# A nanobody against a DUF2185 domain protein

The target is a DUF2185 domain-containing protein from the bacterial family Burkholderiaceae, and the sequence used here may be only one domain of it. The binder is a nanobody of 112 residues.

Target sequence: MRGWSFKDPMNTAVIANRKIIFEHAWISYVSHDSDDGAWQFHSNQPEPIAESDAVVVSLKKIVDLDSTVLYLSDLPMGWHAWRDFPDAPWQKAEMR

Starting nanobody: EVQLVESGGGLVQAGGSLRLSCVASGIDLDDTGLAWYRQPPGNERDWVATILTDYIAYADSVKGRFTVSRDNAKNTLYLQMNSLEPEDTATYYCWDGENDIWGQGTLVTVSS

Predicted starting complex, target first:
Amino acid sequence: MRGWSFKDPMNTAVIANRKIIFEHAWISYVSHDSDDGAWQFHSNQPEPIAESDAVVVSLKKIVDLDSTVLYLSDLPMGWHAWRDFPDAPWQKAEMR
Amino acid sequence: EVQLVESGGGLVQAGGSLRLSCVASGIDLDDTGLAWYRQPPGNERDWVATILTDYIAYADSVKGRFTVSRDNAKNTLYLQMNSLEPEDTATYYCWDGENDIWGQGTLVTVSS
């Protein structure tokens, strides 16, 4: 079993698209925001998301749903990651 | 077993106030995010407020009128609702996002 590799505690509040939480959608896009250090998890490429589509859960909840997120534990603030299908390796870049 | 029980709903005049309670068992509120959702008659469930450790957030439609708080000794989450409007009429639910558990809900009716 892979241990907890995030510097963030397990109960860190993170933002996820409701489709991931309520509709079992897979995680395709992650951001580690530069201004507040927030983590966001999305099921599609980023686009404006309505308040009603955002759900706040613990970081542990996300890792429990998809342990491949642990590979992003070293993603710096201001960076994002994406992949084209559920088992693909994460591609990472600075947000610009 | 995780259980959530909401209470405090009822009929209130517009401009009035109510305080809802969500009593939790089987979880520790310090370690678990809880949220309030509401379902207006004939509509989908809408997010109202979340508290997770030190994180607190509100939907724009309730900011400044609703306050979420918790009493860890009683393992209880509260929703203080002020300046109520008829549009706040809904069944209010407590949700545990970690375990994906909902309470049974408490009905709030705001009359004009």

The site centers on the target's strand residues A13, V55, V56, V57 and S58. Around them lie I21, F22, E51 and K61 in helices, and N11 and T12 in a loop. Both chains are numbered sequentially, without an antibody numbering scheme.

In the starting complex, the nanobody's CDR2 covers the target's N11, A13 and V56 to S58. In CDR3, W95 rests on the target's I21, F22, V55 and V57, while E98 reaches its S58, K60 and K61. From the framework, W102 meets the target's F22, and W47 and D60 meet its E51.

Every structure and binding outcome here comes from computation, and none is measured. All mutations are in the nanobody. Each mutant is compared with the parent sequence, meaning the best design up to that point.

## CDR2 on the target's strand residues

The first mutant carries T50E, and computed binding goes down sharply. In the parent sequence, T50 of CDR2 lies against the target's V56, whereas the mutant has no reliable docked structure. Glutamate is longer than threonine and charged, so a likely cause is the cost of stripping water from a carboxylate beside a valine that offers no polar partner.

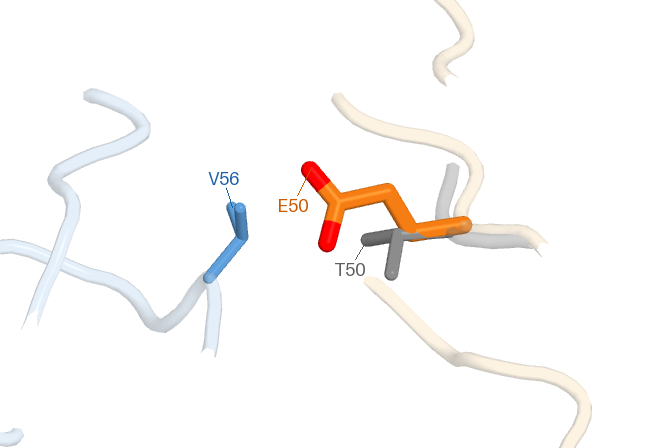
T50E laid onto the parent's pose near the target's V56, with the old side chain in gray, the new one in orange and target residues in blue. Dashes in these pictures mark polar contacts in a single prediction; the text follows the consensus of the predictions, so the two can differ.

L52R is predicted to weaken binding greatly. The nanobody's L52 normally fits against the target's A13, V57 and S58, and with arginine the complex cannot be modelled with confidence. This small, mostly nonpolar surface probably has little to offer a long, positively charged side chain.

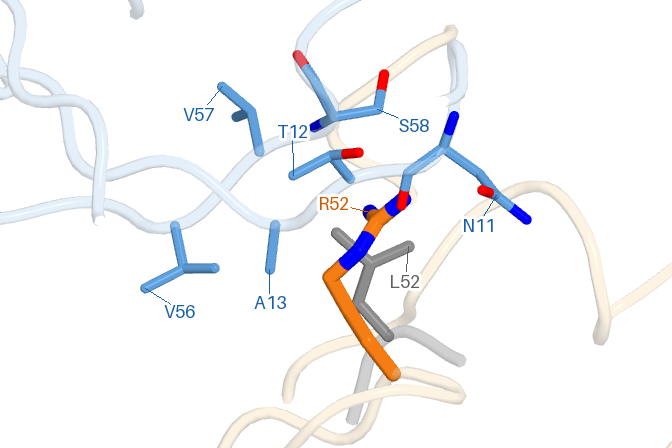
L52R laid onto the parent's pose, with the target's N11 to A13 and V56 to S58.

With L52F and Y58F together, computed binding is essentially unchanged. F52 keeps the leucine's contacts and extends to the target's N11, while the nanobody's residue 58 only grazes the target's E51, with or without its hydroxyl. At the target's N11, a hydrogen bond from the backbone of D30 appears and the packing of T53 disappears. Position 52 seems able to hold a larger hydrophobe, but the parent sequence stays.

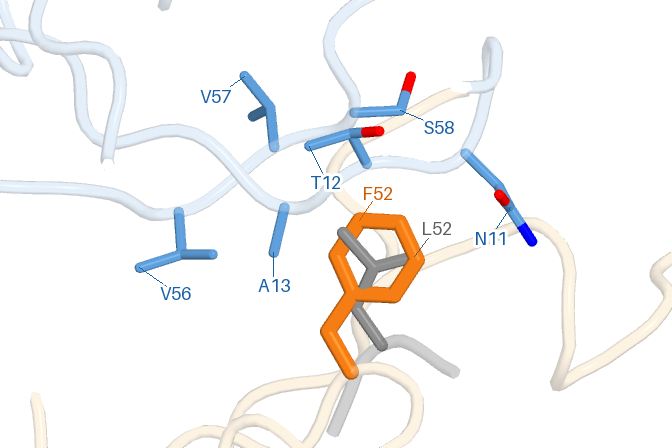
L52F among the target's N11 to A13 and V56 to S58.

## CDR3 and CDR1 at the edges of the site

G97N, in CDR3, leaves computed binding about where it was. The glycine scarcely reaches the target's K61, whereas asparagine lies against it and hydrogen-bonds to the target's S58. In the framework, Y37 gains the target's F22, and E44 forms a salt bridge with the target's R18 while nearing the like charge of its E23. Meanwhile W47, T53 and Y55 lose their packing on the target's E51, N11 and V56, respectively. Gains and losses appear to cancel, and the mutation is not kept.

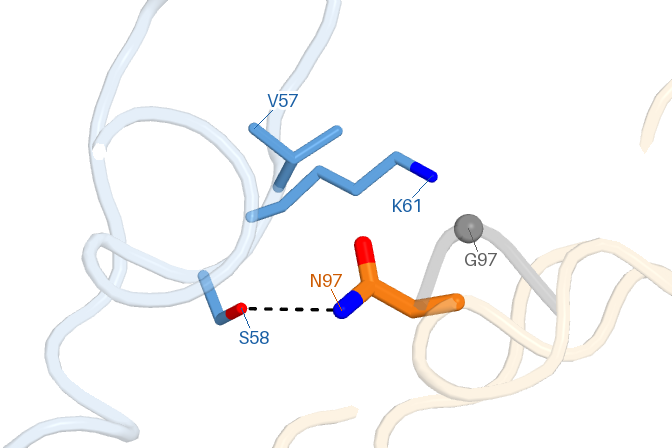
G97N beside the target's V57, S58 and K61.

The charge reversal D30K, in CDR1, is predicted to impair binding. The original aspartate only brushes the target's N11, yet the lysine mutant gives no dependable pose. So faint a contact does not explain the loss.

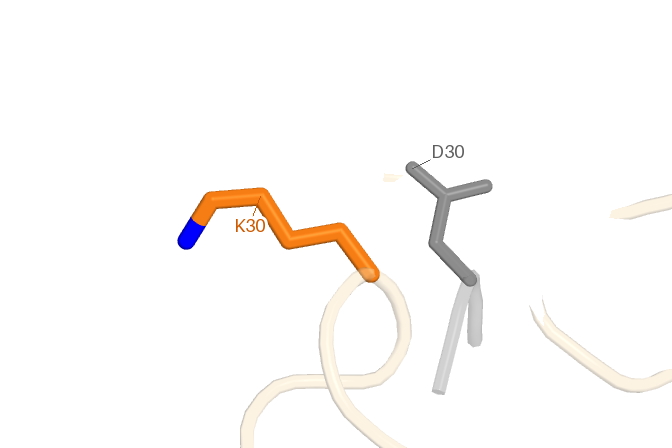
D30K, with no target residue close enough to be drawn.

## CDR2 and CDR1 around the target's A13

Combining Y55N with Y58F is predicted to destabilize the complex severely. In the parent sequence, the nanobody's Y55 covers the target's A13 and V56 and its Y58 lightly touches the target's E51. The mutant's position on the target is uncertain. Since Y58F was tolerated alongside L52F, suspicion falls on Y55N, which trades a broad aromatic face for a small polar amide, though it is not tested alone.

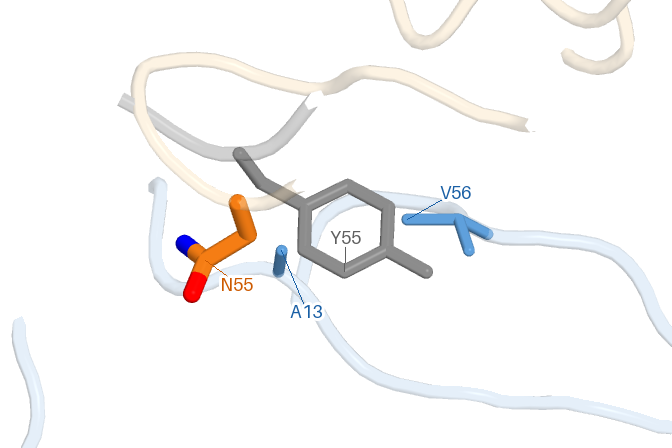
Y55N near the target's A13 and V56.

The pair D31Y and L52M makes no clear difference to computed binding. Y31 leans on the target's M10 and N11, where aspartate hardly made contact, and M52 adds the target's V56 to the leucine's partners. The nanobody also gains a D30 backbone hydrogen bond to the target's N11 and packs D100 on its F22. However, W95 leaves the target's I21, and E98 loses its hydrogen bond to the target's S58 while drawing away from the like-charged D64. The contacts shift without net benefit, so neither mutation is retained.

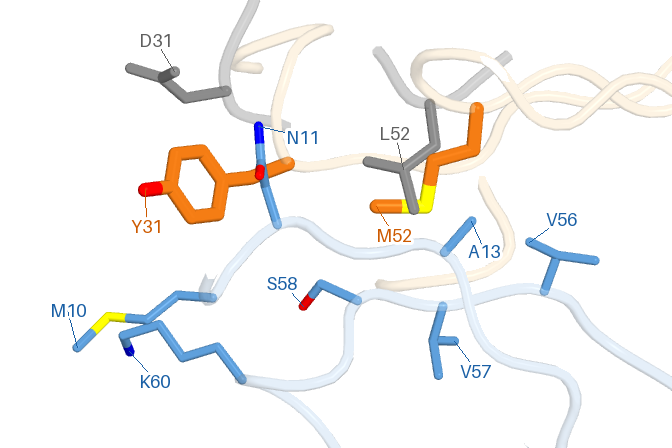
L52M and D31Y with the target's M10, N11, A13, V56 to S58 and K60.

At the same positions, D31L with L52S sends computed binding steeply down. No trustworthy pose emerges to show what replaces the light touch of D31 on the target's N11, or the fit of L52 against its A13, V57 and S58. Serine is probably too small and polar to cover that surface. This would agree with the tolerance of phenylalanine and methionine and the loss with arginine, but D31L may share the blame.

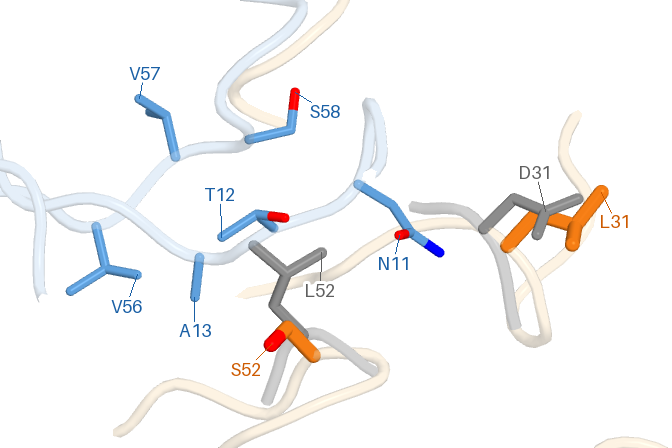
L52S and D31L laid onto the parent's pose, with the target's N11 to A13 and V56 to S58.

## CDR3 beside the target's S58

D30Y together with E98D is predicted to strengthen binding greatly. E98 had a salt bridge with the target's K60 and packed on its K61, but also lay close to its negatively charged D64. The shorter D98 gives up all of these. It keeps the hydrogen bond to the target's S58 and the one from its own backbone to the target's K61, and adds another to the backbone of that S58. In CDR1, Y30 touches the target's N11 as lightly as aspartate did, while neighboring D31 now hydrogen-bonds to it.

A shorter carboxylate may anchor more snugly and escape some repulsion, but the credit cannot be divided between the mutations. Both enter the parent sequence.

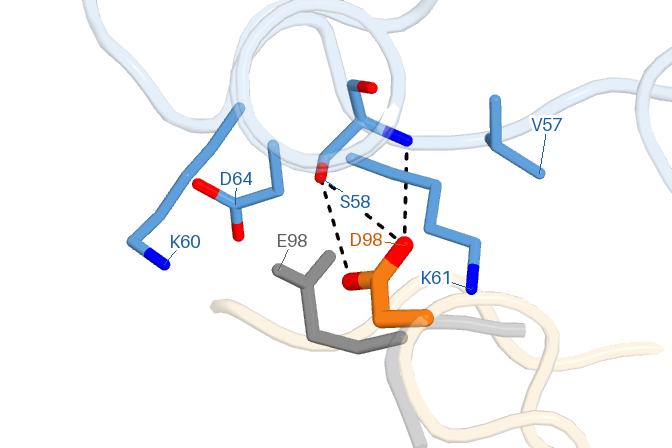
E98D with the target's V57, S58, K60, K61 and D64.

On this new parent sequence, G97N is predicted to impair binding heavily. Where glycine skimmed the target's V57 and K61, asparagine packs on both and hydrogen-bonds to the side chain and backbone of the target's S58. The nanobody's Y37 again reaches the target's F22. Yet W47 and D60 both let go of the target's E51, and W95 loses the target's V55. The added side chain seems to make local contacts by displacing others, a trade that broke even before D30Y and E98D arrived.

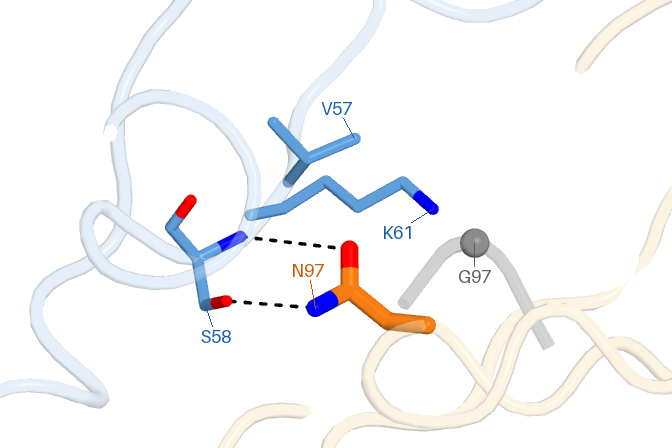
G97N in the D98 background, next to the target's V57, S58 and K61.

## The target's N11 loop

Computed binding falls a long way with T53Q. T53 of CDR2 sits against the target's N11, and the glutamine mutant finds no convincing placement. Although two amides can hydrogen-bond, there may be too little room here for the longer side chain.

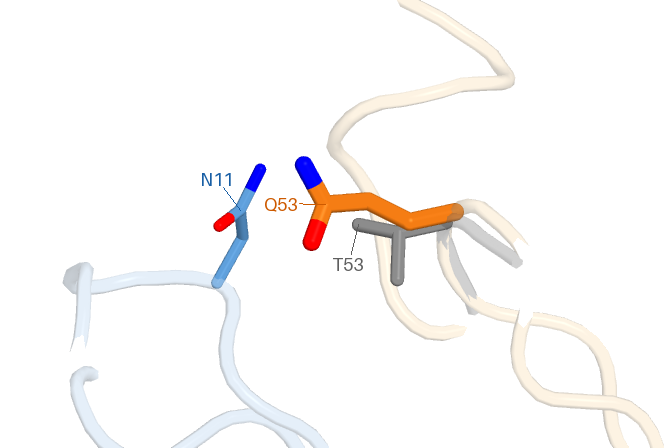
T53Q beside the target's N11.

Y30H is predicted to destabilize the complex. Tyrosine makes only glancing contact with the target's N11, and histidine makes no lasting contact at all. Across the interface, D98 loses its hydrogen bond to the backbone of the target's S58. Position 30 may influence how the whole nanobody sits, but its own contacts say little about why.

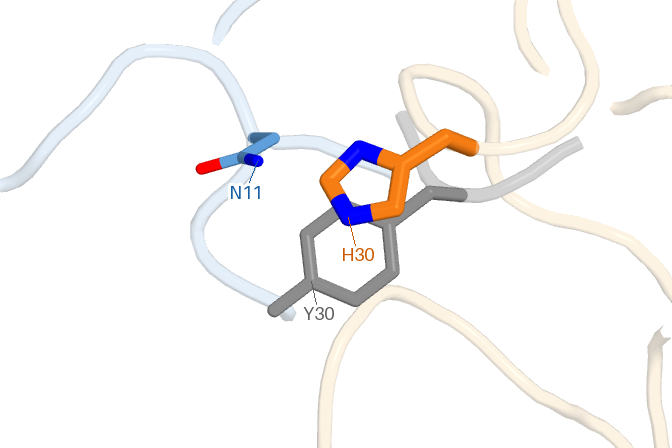
Y30H near the target's N11.

## Over the target's V56 and V57

The mutant with Y55R and G97A shows a large drop in computed binding. The parent sequence has Y55 on the target's A13 and V56 and G97 just within reach of its V57 and K61, but the mutant cannot be docked reliably. As with asparagine, arginine at position 55 removes an aromatic ring from a nonpolar surface. This mutant by itself cannot separate that effect from the alanine's.

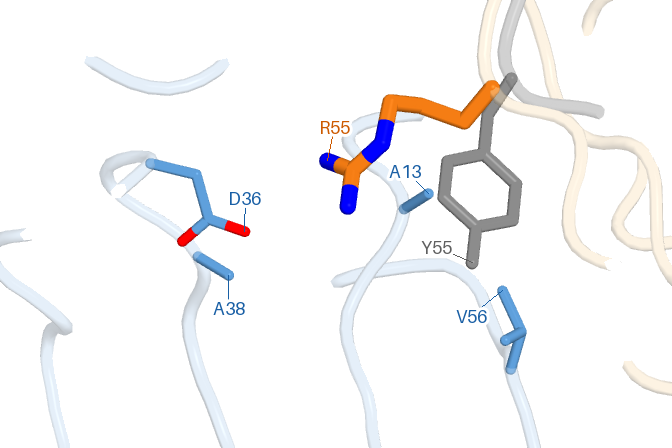
Y55R with the target's A13, D36, A38 and V56.

G97A alone is predicted to leave binding much the same. Its methyl group settles on the target's V57, which glycine only skimmed, and other contacts hold. The mutation is not carried forward, but it points to Y55R as the main cause of the preceding loss.

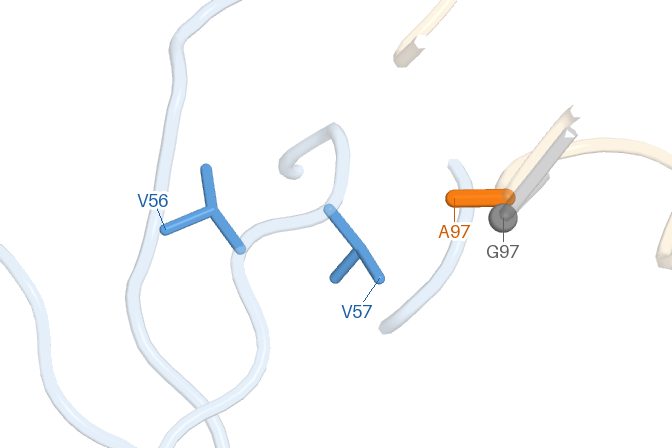
G97A beside the target's V56 and V57.

## CDR2 at the target's N11

T53A is predicted to improve binding. Threonine packs against the target's N11, while alanine only just reaches it, so the gain comes with less contact. Taken with the result for glutamine, this suggests a tight spot where a small side chain relieves crowding. A53 joins the parent sequence.

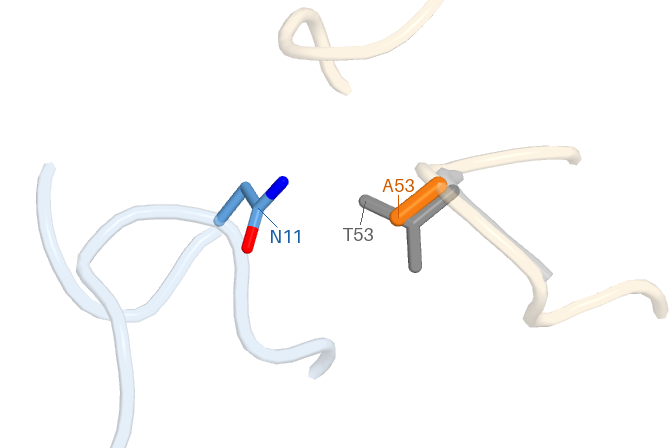
T53A next to the target's N11.

## CDR3 and the hydrophobic patch

W95D with G97N is predicted to weaken binding drastically. The tryptophan spans the target's I21, F22, V55 and V57, and aspartate holds none of them steadily. N97, in place of a glycine that made little contact, packs on the target's V55 and hydrogen-bonds to the backbone of its V56. L52 gains the target's V57 and D100 its F22, but W102 leaves that F22 and D60 loses its backbone hydrogen bond to the target's E51. A small charged group is a poor chemical match for this patch, though G97N could account for much of the loss.

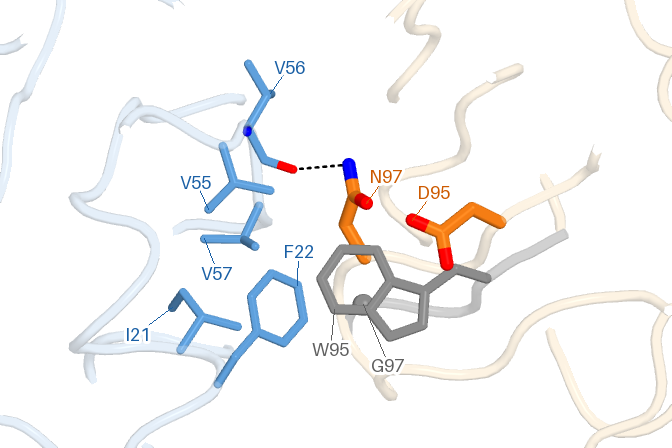
W95D and G97N with the target's I21, F22 and V55 to V57.

With G97N alone on the same parent sequence, computed binding again goes far down. Asparagine turns the glycine's faint contacts into packing on the target's V57 and a hydrogen bond from its own backbone to the target's K61. Once more, W47 and D60 lose the target's E51, and W95 loses its V55. The repeated pattern suggests that asparagine unseats the nanobody when Y30 and D98 are present. It also leaves the separate cost of W95D unknown.

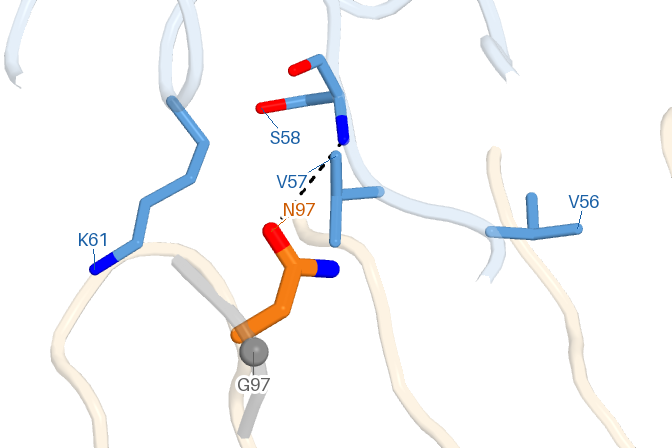
G97N in the A53 background, with the target's V56 to S58 and K61.

## The CDR1 rim and nearby CDR2

Y30L lowers computed binding. Leucine, like tyrosine, is only marginally in touch with the target's N11. L52 gains the target's V57, but D31 loses its hydrogen bond to the target's N11. With both histidine and leucine a hydrogen bond elsewhere disappears, so tyrosine may act indirectly by supporting the arrangement of other residues.

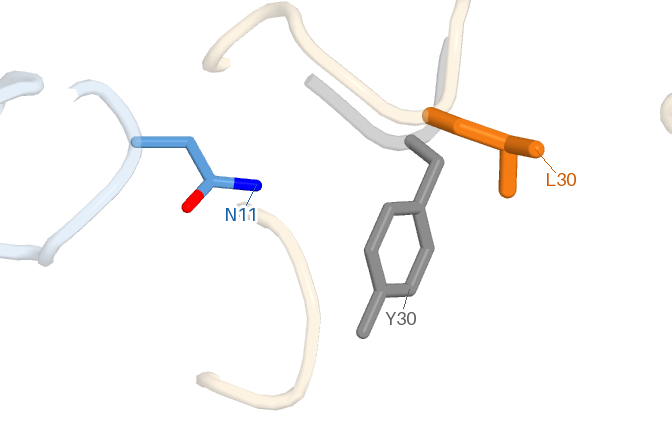
Y30L near the target's N11.

T32S and A57G together have no appreciable effect on computed binding. Neither nanobody position contacts the target steadily before or after, which probably explains why trimming them matters little. L52 picks up the target's V57 and the backbone of G97 hydrogen-bonds to its K61, but the parent sequence remains unchanged.

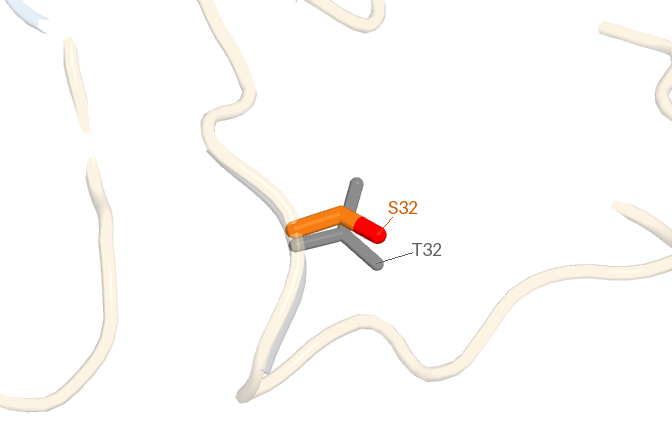
T32S, with no target residue near enough to be drawn.

## What the target asks of a binder

The best design overall carries D30Y, T53A and E98D. It is predicted to bind far more strongly than the starting nanobody, and its interface is modelled with moderate confidence.

Final nanobody: EVQLVESGGGLVQAGGSLRLSCVASGIDLYDTGLAWYRQPPGNERDWVATILADYIAYADSVKGRFTVSRDNAKNTLYLQMNSLEPEDTATYYCWDGDNDIWGQGTLVTVSS

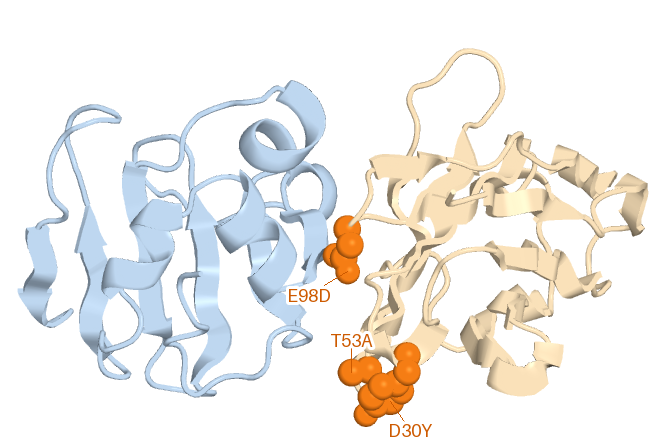
The whole final complex, with the target in pale blue, the binder in pale orange and the side chains that differ from the start as orange spheres.

The predictions favor nonpolar cover for the center of the site. The nanobody's T50 lies on the target's V56, Y55 on its A13 and V56, and L52 on its N11, A13 and S58. Position 50 suits threonine over glutamate, position 55 appears to need its aromatic ring, and position 52 accepts leucine, phenylalanine or methionine. W95 covers the target's I21, F22, V55 and V57, with W102 also on that F22, so large aromatics are the natural choice there, although neither is mutated alone.

At the edges, the predictions favor short side chains and well-placed hydrogen bonds. In the nanobody, D98 bonds to the target's S58, D31 bonds to its N11, and W47 and the backbone of D60 hold its E51. Position 53 does best with alanine, position 97 with glycine or alanine, and position 30 with tyrosine, despite making so little direct contact.

The predictions disfavor charged or small polar replacements over the nonpolar center, glutamine at position 53, and asparagine at position 97 once Y30 and D98 are in place. A new contact is no guarantee of better computed binding, especially when it costs those already holding the nanobody to the site.